Interviewer: The target is an S24 family peptidase from Pasteurella multocida, or possibly one domain of it: NGEEDGGYFHIASDMLPHDIDTANLLAYLHLGDSMNPLFQDNDVLLINKLDKEIKMDFPFLLEFSGYSGVKKVSRNDFSNEYIIHSENKDFLPIYKPQNEVTIIGRVIWCSRFI

The starting design is a 74-residue minibinder: MEEEKAEFILKGPPNVSDKEFYEYMKEMLKMLEEFIKEQEKKGKVVYQYNIGAYEDEDGYLIIKGRAYIKDKNQ

Computed backbone of the complex, before any changes:
Amino acid sequence: NGEEDGGYFHIASDMLPHDIDTANLLAYLHLGDSMNPLFQDNDVLLINKLDKEIKMDFPFLLEFSGYSGVKKVSRNDFSNEYIIHSENKDFLPIYKPQNEVTIIGRVIWCSRFI
Amino acid sequence: MEEEKAEFILKGPPNVSDKEFYEYMKEMLKMLEEFIKEQEKKGKVVYQYNIGAYEDEDGYLIIKGRAYIKDKNQ
Repeated sequence: NGEEDGGYFHIASDMLPHDIDTANLLAYLHLGDSMNPLFQDNDVLLINKLDKEIKMDFPFLLEFSGYSGVKKVSRNDFSNEYIIHSENKDFLPIYKPQNEVTIIGRVIWCSRFI
Repeated sequence: MEEEKAEFILKGPPNVSDKEFYEYMKEMLKMLEEFIKEQEKKGKVVYQYNIGAYEDEDGYLIIKGRAYIKDKNQ
């Protein structure tokens, strides 16, 4: 809760589902080039904290081993791991046991200032 | 009323997979990038754009893009 004071952000509600619960939305400033070209440095992303269901290659806000950020995530059911990888192919995948990763929510919206 | 803007909509099938979803997101990004280039040829600047995605009441994927535009020398 104390981390939202620096991110003032106006949501265009007509671009979101009619009955979305905005109390469970989190605005997140994306930094770096790991998700290029899908998400670029300084994009503001909207995270739905109620949607944590991991499906193939979907971007989520997540945390592990002191890292916090947006990555694409898929499951390896044979090894009980998440495969954490970037849209930018210059970044190598990271494999983590599922119990070492916190999934915060699904990315549902992107705002980009030019 | 204040701001010049352009809107873009893509409608995908129902029950789209995550892979399909991101292909549609990439298509919207491509449309917006092309739009930005066309505006620059007209002496205009896109200074912000947004992309949102959701399922409509019938389960179809809706992706909306919105670009905000100003004259380059303003």

What is the site like?

Designer: It spans the target's strand residues R106 and I108 to F113, another strand stretch at D57 to P59, helical residues around M15, and nearby loops. Every structure and outcome here comes from computation, with nothing measured in a lab. The starting design is the first baseline, and the model cannot place it on the target with confidence.

Interviewer: R66, on the binder's third strand, therefore has no known partner. Does R to Q at position 66 weaken or strengthen predicted binding?

Designer: Neither; it's steady. The placement stays uncertain, so removing the charge teaches us little, and the baseline stands.

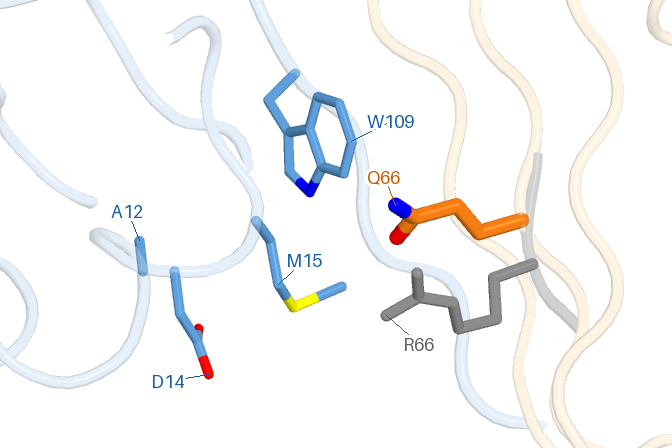
R to Q at position 66 near the target's D14 and M15, with the old side chain gray, the new one orange and target residues blue. Each close-up shows one of several predicted models, with close polar atoms joined by dashes; the text counts only contacts that most of the models share.

Interviewer: Y22, in the binder's first helix, has no reliable contacts either. With Y to K at position 22, would you expect a stronger or weaker binder?

Designer: Neither; comparable to before. Trading the ring for a positive charge still yields no trustworthy complex. Y22 stays.

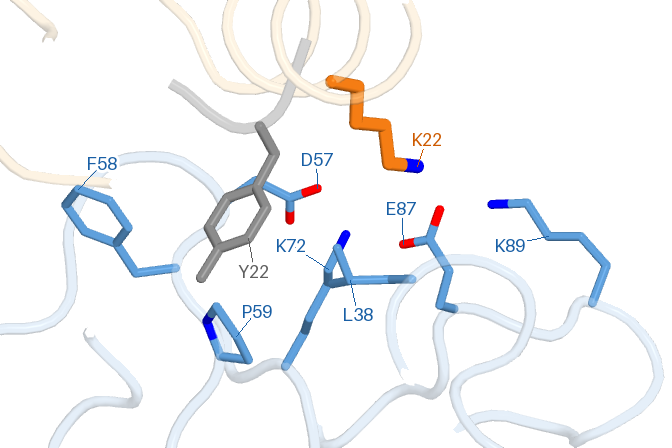
Y to K at position 22, with the target's F58, K72 and E87.

Interviewer: Y49, on the binder's second strand, is likewise unplaced. Does Y to F at position 49 make a better or worse predicted binder?

Designer: Neither; it stays comparable. Without a dependable docking position, I can't say what the hydroxyl does. The baseline is unchanged.

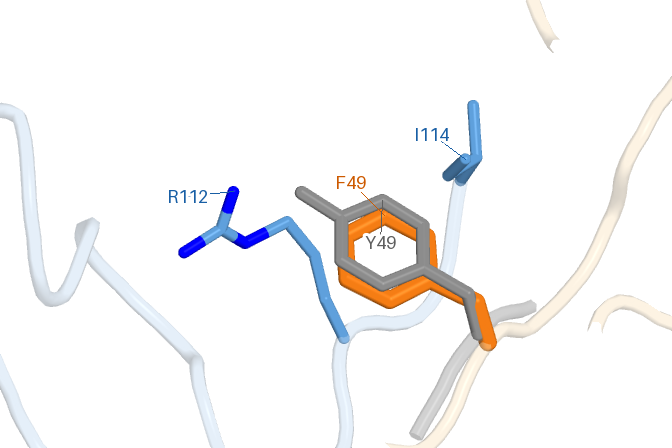
Y to F at position 49, with the target's R112 and I114.

Interviewer: Y54 lies further along that strand, also without established contacts. Does Y to F at position 54 weaken or strengthen modelled binding?

Designer: It strengthens it. The binder now docks with confidence, and F54 rests against the target's L16, P17 and I108. That patch is nonpolar, so it probably prefers a plain ring to one whose hydroxyl needs water or a hydrogen-bonding partner. This design becomes the baseline.

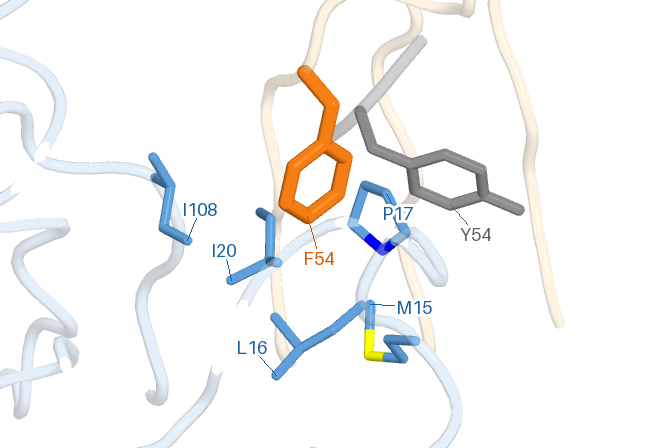
Y to F at position 54, with the target's L16, P17 and I108.

Interviewer: The binder's Q48, on the same strand, lies against the target's F113. Would Q to M at position 48 give a stronger or weaker predicted binder?

Designer: Stronger. M48 touches the same ring. Methionine has similar reach and flexibility but no polar amide, which likely makes it a better neighbor for an aromatic surface. It joins F54 in the baseline.

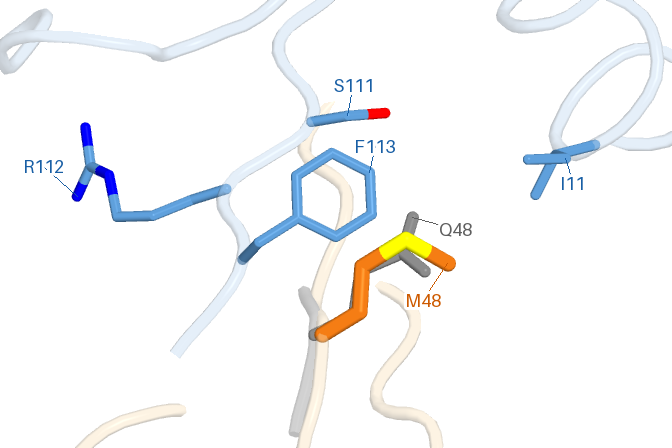
Q to M at position 48, with the target's I11 and F113.

Interviewer: The binder's N50 touches the target's M15 and W109 and hydrogen-bonds to S111. Is N to L at position 50 expected to make a better or worse binder?

Designer: A far worse one. The model no longer finds a convincing complex. Leucine is similar in size, but its side chain cannot hydrogen-bond, so I infer that the link to S111 helps align the strand. A site with greasy neighbors can still need a polar group. N50 stays.

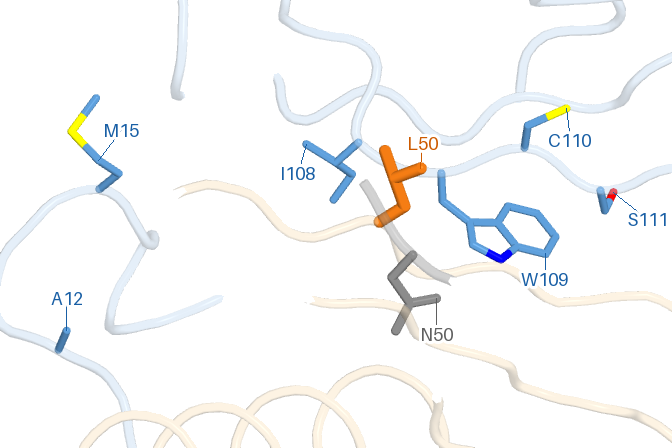
N to L at position 50, with the target's M15, W109 and S111.

Interviewer: In the docked baseline, the binder's Y22 touches and hydrogen-bonds to the target's E87. Does Y to F at position 22 weaken or strengthen predicted binding?

Designer: Neither; it holds steady. F22 loses the hydrogen bond but still leans on E87. That bond seems to add little, perhaps because water can replace it. The baseline keeps tyrosine.

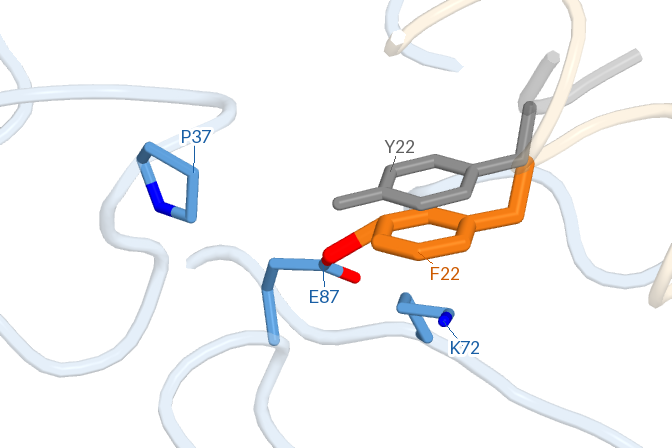
Y to F at position 22, with the target's K72 and E87.

Interviewer: The binder's F54 sits among the target's L16, P17, I20 and I108. With F to Y at position 54, would you predict a stronger or weaker binder?

Designer: Weaker. Y54 keeps L16 and P17 but loses I20 and I108. Elsewhere, the binder's K64 loses a hydrogen bond to the target's M15 backbone, and its E7 approaches the like-charged D14, though its D18 gains contacts with K55 and M56. The hydroxyl probably pushes the ring off the nonpolar patch, in keeping with the earlier swap. F54 stays.

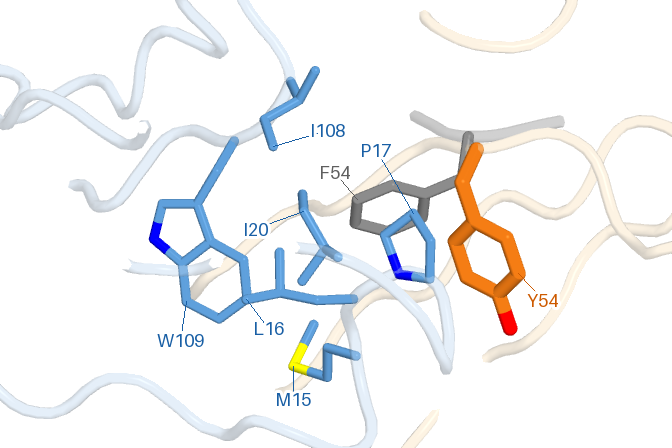
F to Y at position 54, with the target's L16, P17, I20 and I108.

Interviewer: F21, in the binder's first helix, rests on the target's F58. Does F to E at position 21 make a better or worse predicted binder?

Designer: A far better one. E21 still touches F58 and forms a salt bridge with the target's R106. The binder's D18 also moves away from the like-charged D57, pairs with R106 and meets K55 and F58. Shedding the bulky ring may let the helix settle, and the charge may help; this mutation alone cannot separate the two. This is the new baseline.

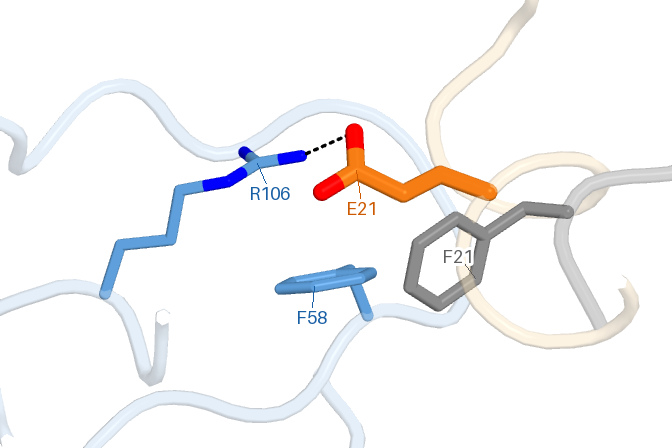
F to E at position 21, with the target's F58 and R106.

Interviewer: E33, in the same helix, has no lasting contact with the target. Does E to D at position 33 weaken or strengthen modelled binding?

Designer: It weakens it. D33 makes no lasting contact either, so nothing local explains this. The binder's K19 loses its backbone hydrogen bond to the target's M56, K26 leaves L38 and M48 leaves I11, while F54 gains W109. Aspartate favors helices less than glutamate, so the effect may be indirect. E33 stays.

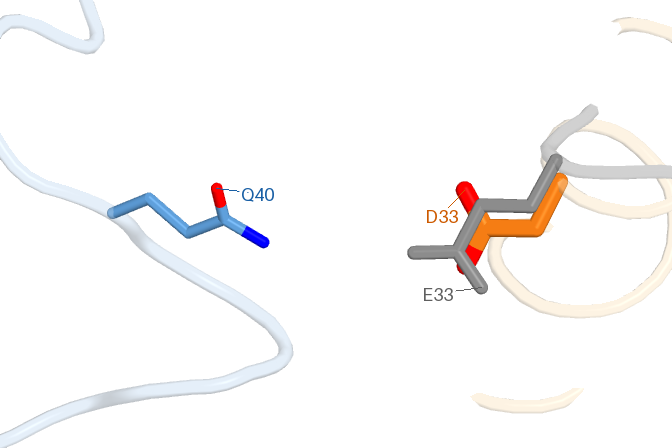
E to D at position 33, with the target's Q40.

Interviewer: The binder's Y49 now touches the target's R112 and I114, hydrogen-bonding to R112 through both backbone and side chain. Would Y to F at position 49 give a stronger or weaker predicted binder in this setting?

Designer: Neither; much as before. F49 keeps the backbone bond and the packing, while the side-chain bond goes and a few contacts shift elsewhere. The ring and backbone apparently do most of the work. Y49 stays.

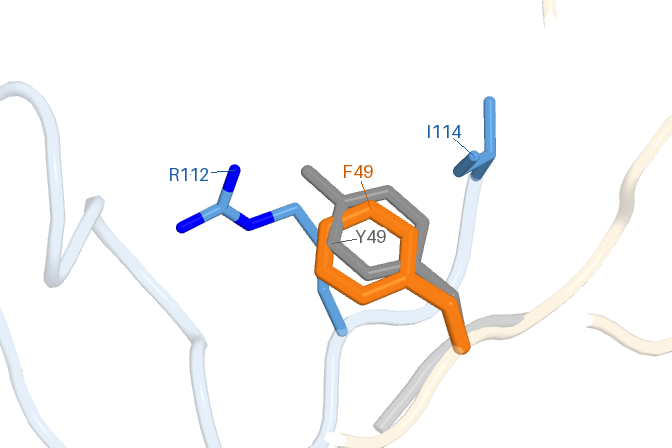
Y to F at position 49, with the target's R112 and I114.

Interviewer: The binder's K19, in the first helix, bonds backbone to backbone with the target's M56 and touches D57. Is K to R at position 19 expected to make a better or worse binder?

Designer: Neither; it remains comparable. R19 lies against M56 and D57 and forms a salt bridge with D57, but the backbone bond is gone. The gain and loss may cancel, so the baseline keeps K19.

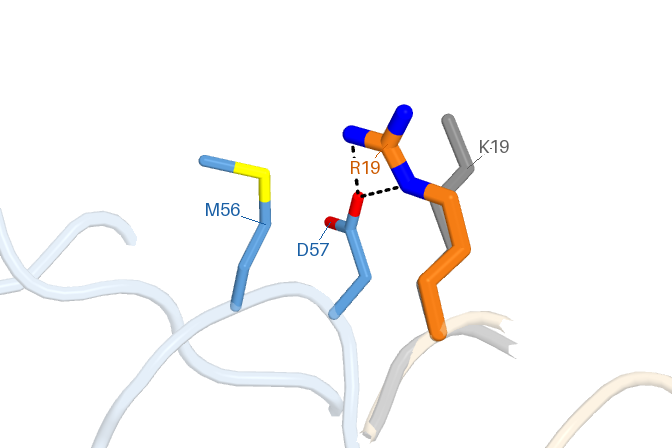
K to R at position 19, with the target's M56 and D57.

Interviewer: Next door, the binder's D18 touches the target's K55 and F58 and pairs with R106. Does D to R at position 18 weaken or strengthen predicted binding?

Designer: It weakens it greatly. R18 keeps only F58. The binder's K19 also loses M56 and D57, and K26 loses L38. A long, positive side chain probably fits badly near the target's positive K55 and R106, and losing the salt bridge may unseat the helix. D18 stays.

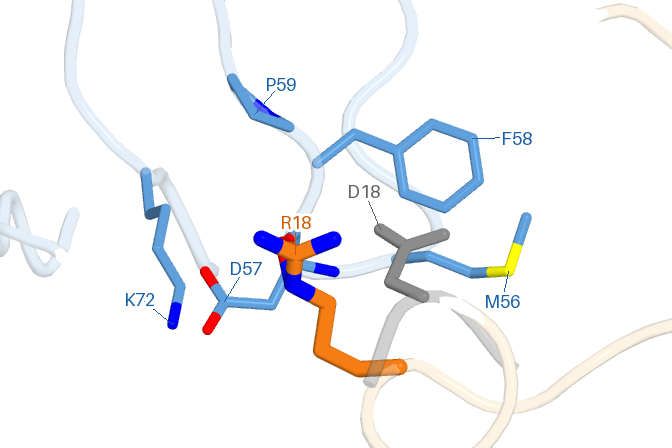
D to R at position 18, with the old binder laid onto the new pose and the target's M56, D57 and F58 shown.

Interviewer: The binder's E21 touches the target's F58 and pairs with R106. With E to Y at position 21, would you expect a stronger or weaker binder?

Designer: Weaker. Y21 lies against F58 and P59, but both it and the binder's D18 are left without a salt bridge to R106, and K19 loses M56 and D57. New contacts elsewhere, including a salt bridge from the binder's E55 to the target's K55, don't compensate. As with phenylalanine, a large ring here seems to disturb how the helix sits. E21 stays.

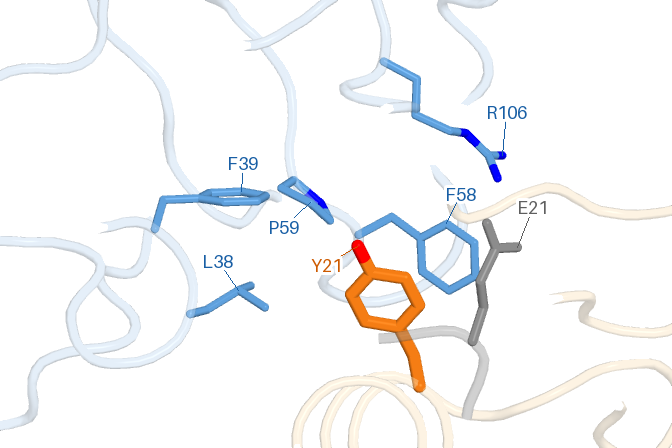
E to Y at position 21, with the target's F58, P59 and R106.

Interviewer: Return to the binder's D18, beside the target's K55, F58 and R106. Does D to S at position 18 make a better or worse predicted binder?

Designer: A much worse one. S18 hydrogen-bonds to the target's M56 backbone and touches D57 and F58, but the salt bridge is gone. The binder's K19 loses M56 and D57, and Y22 loses F58. Since a small neutral residue and a large positive one both fare badly, the negative charge is probably what counts. The baseline keeps D18.

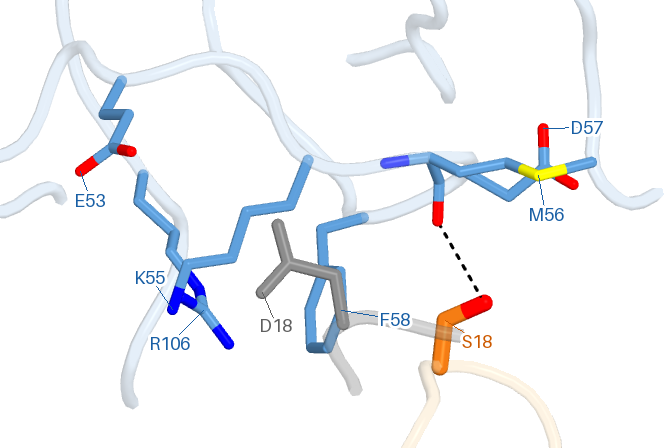
D to S at position 18, with the target's K55, M56, D57 and R106.

Interviewer: M25, further along the binder's helix, lies against the target's L38 and F58. Does M to V at position 25 weaken or strengthen modelled binding?

Designer: It weakens it sharply. V25 only grazes L38 and misses F58, while the binder's K19 loses M56 and D57 and Y22 loses P59. Valine is nonpolar too, but likely too short to span this patch, and its branching near the backbone suits helices less well. M25 stays.

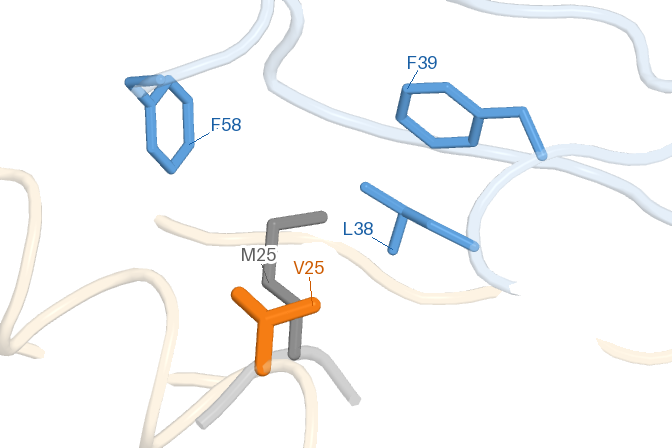
M to V at position 25, with the target's L38, F39 and F58.

Interviewer: Back to the binder's E21, with its contact to the target's F58 and salt bridge to R106. Would E to I at position 21 give a stronger or weaker predicted binder?

Designer: Neither; about the same. I21 keeps F58 without any salt bridge, so the charge here appears dispensable. Glutamate and isoleucine do comparably, while phenylalanine and tyrosine do worse, which suggests that avoiding an aromatic ring matters most. The baseline keeps E21.

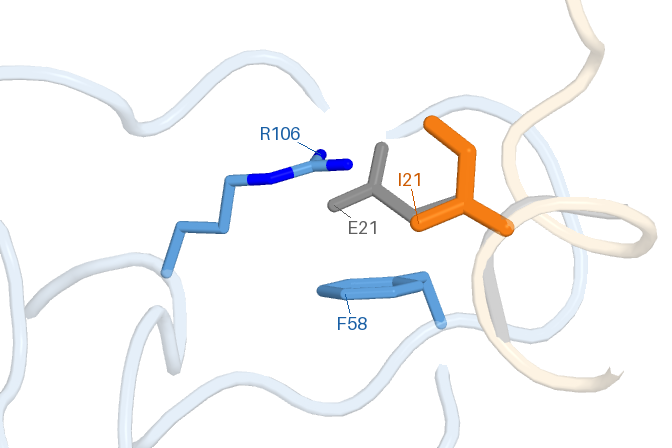
E to I at position 21, with the target's F58 and R106.

Interviewer: The binder's R66 now forms a salt bridge with the target's D14 and touches M15. Is R to M at position 66 expected to make a better or worse binder?

Designer: A worse one. M66 keeps M15 but cannot pair with D14. The binder's K19 also loses its bond to the target's M56, and I51 loses its packing against C110. The charge probably helps once the binder is docked, which the earlier glutamine design had no settled interface to reveal. R66 stays.

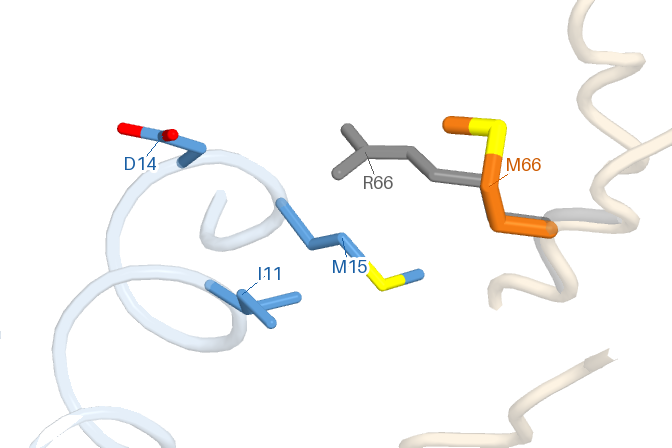
R to M at position 66, with the target's I11, D14 and M15.

Interviewer: L29, in the binder's first helix, meets the target's P37 and L38. Does L to I at position 29 weaken or strengthen predicted binding?

Designer: It weakens it. I29 keeps L38 but loses P37. The binder's M25 also slips off L38, and K19 loses M56 and D57, despite gains elsewhere against the target's I114 and W109. The two side chains are the same size, so shape is the likely cause: isoleucine branches closer to the backbone. L29 stays.

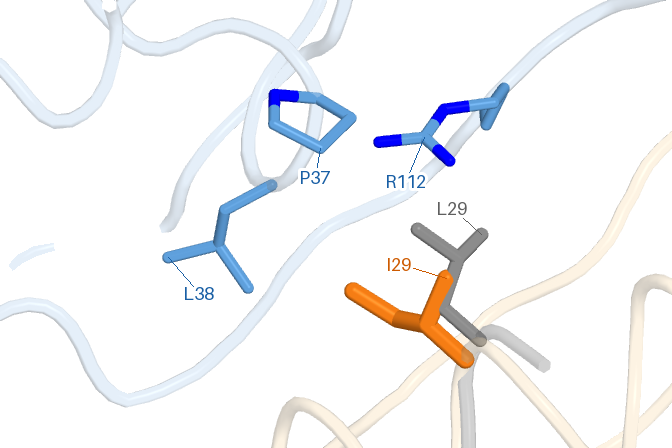
L to I at position 29, with the target's P37 and L38.

Interviewer: Which design is best overall?

Designer: The one combining Y to F at position 54, Q to M at position 48 and F to E at position 21. It is predicted to bind far better than the start, with a confidently modelled interface.

Its sequence is: MEEEKAEFILKGPPNVSDKEEYEYMKEMLKMLEEFIKEQEKKGKVVYMYNIGAFEDEDGYLIIKGRAYIKDKNQ

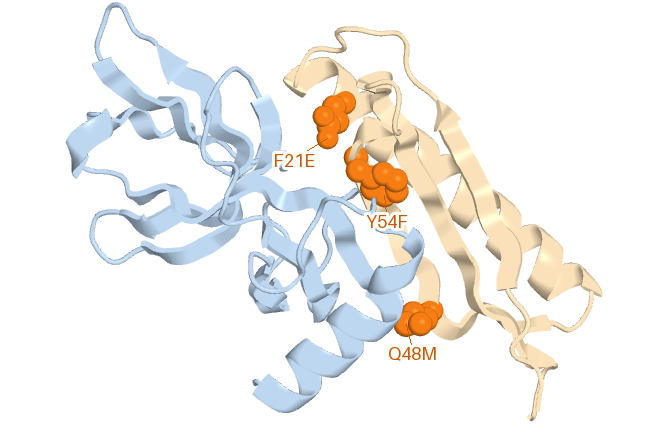
The whole final complex, with the target pale blue, the binder pale orange and the side chains that differ from the start as orange spheres.

Interviewer: What does this target want from a binder?

Designer: The predictions favor a strand and a helix working together. The binder's second strand pairs through the backbones of Y47, Y49, I51 and A53 with the target's I114, R112, C110 and I108. Along it, they favor methionine at 48 against the target's F113 and I11, a hydrogen-bonding asparagine at 50 for S111, and a ring without a hydroxyl at 54 beside M15 and P17. On the neighboring strand, a positive residue at 66 suits the target's D14.

On the helix, they favor a negative charge at 18 for the target's R106, a nonaromatic residue such as glutamate or isoleucine at 21, a long nonpolar side chain at 25 across L38 and F58, and leucine at 29 against P37. Position 19 accepts lysine or arginine, and positions 22 and 49 accept tyrosine or phenylalanine.

The predictions disfavor leucine at 50, tyrosine at 54, aromatic rings at 21, losing the charge at 18 or 66, and branching near the backbone at 25 or 29. They also disfavor aspartate at 33, so even a conservative mutation with no lasting target contact deserves caution.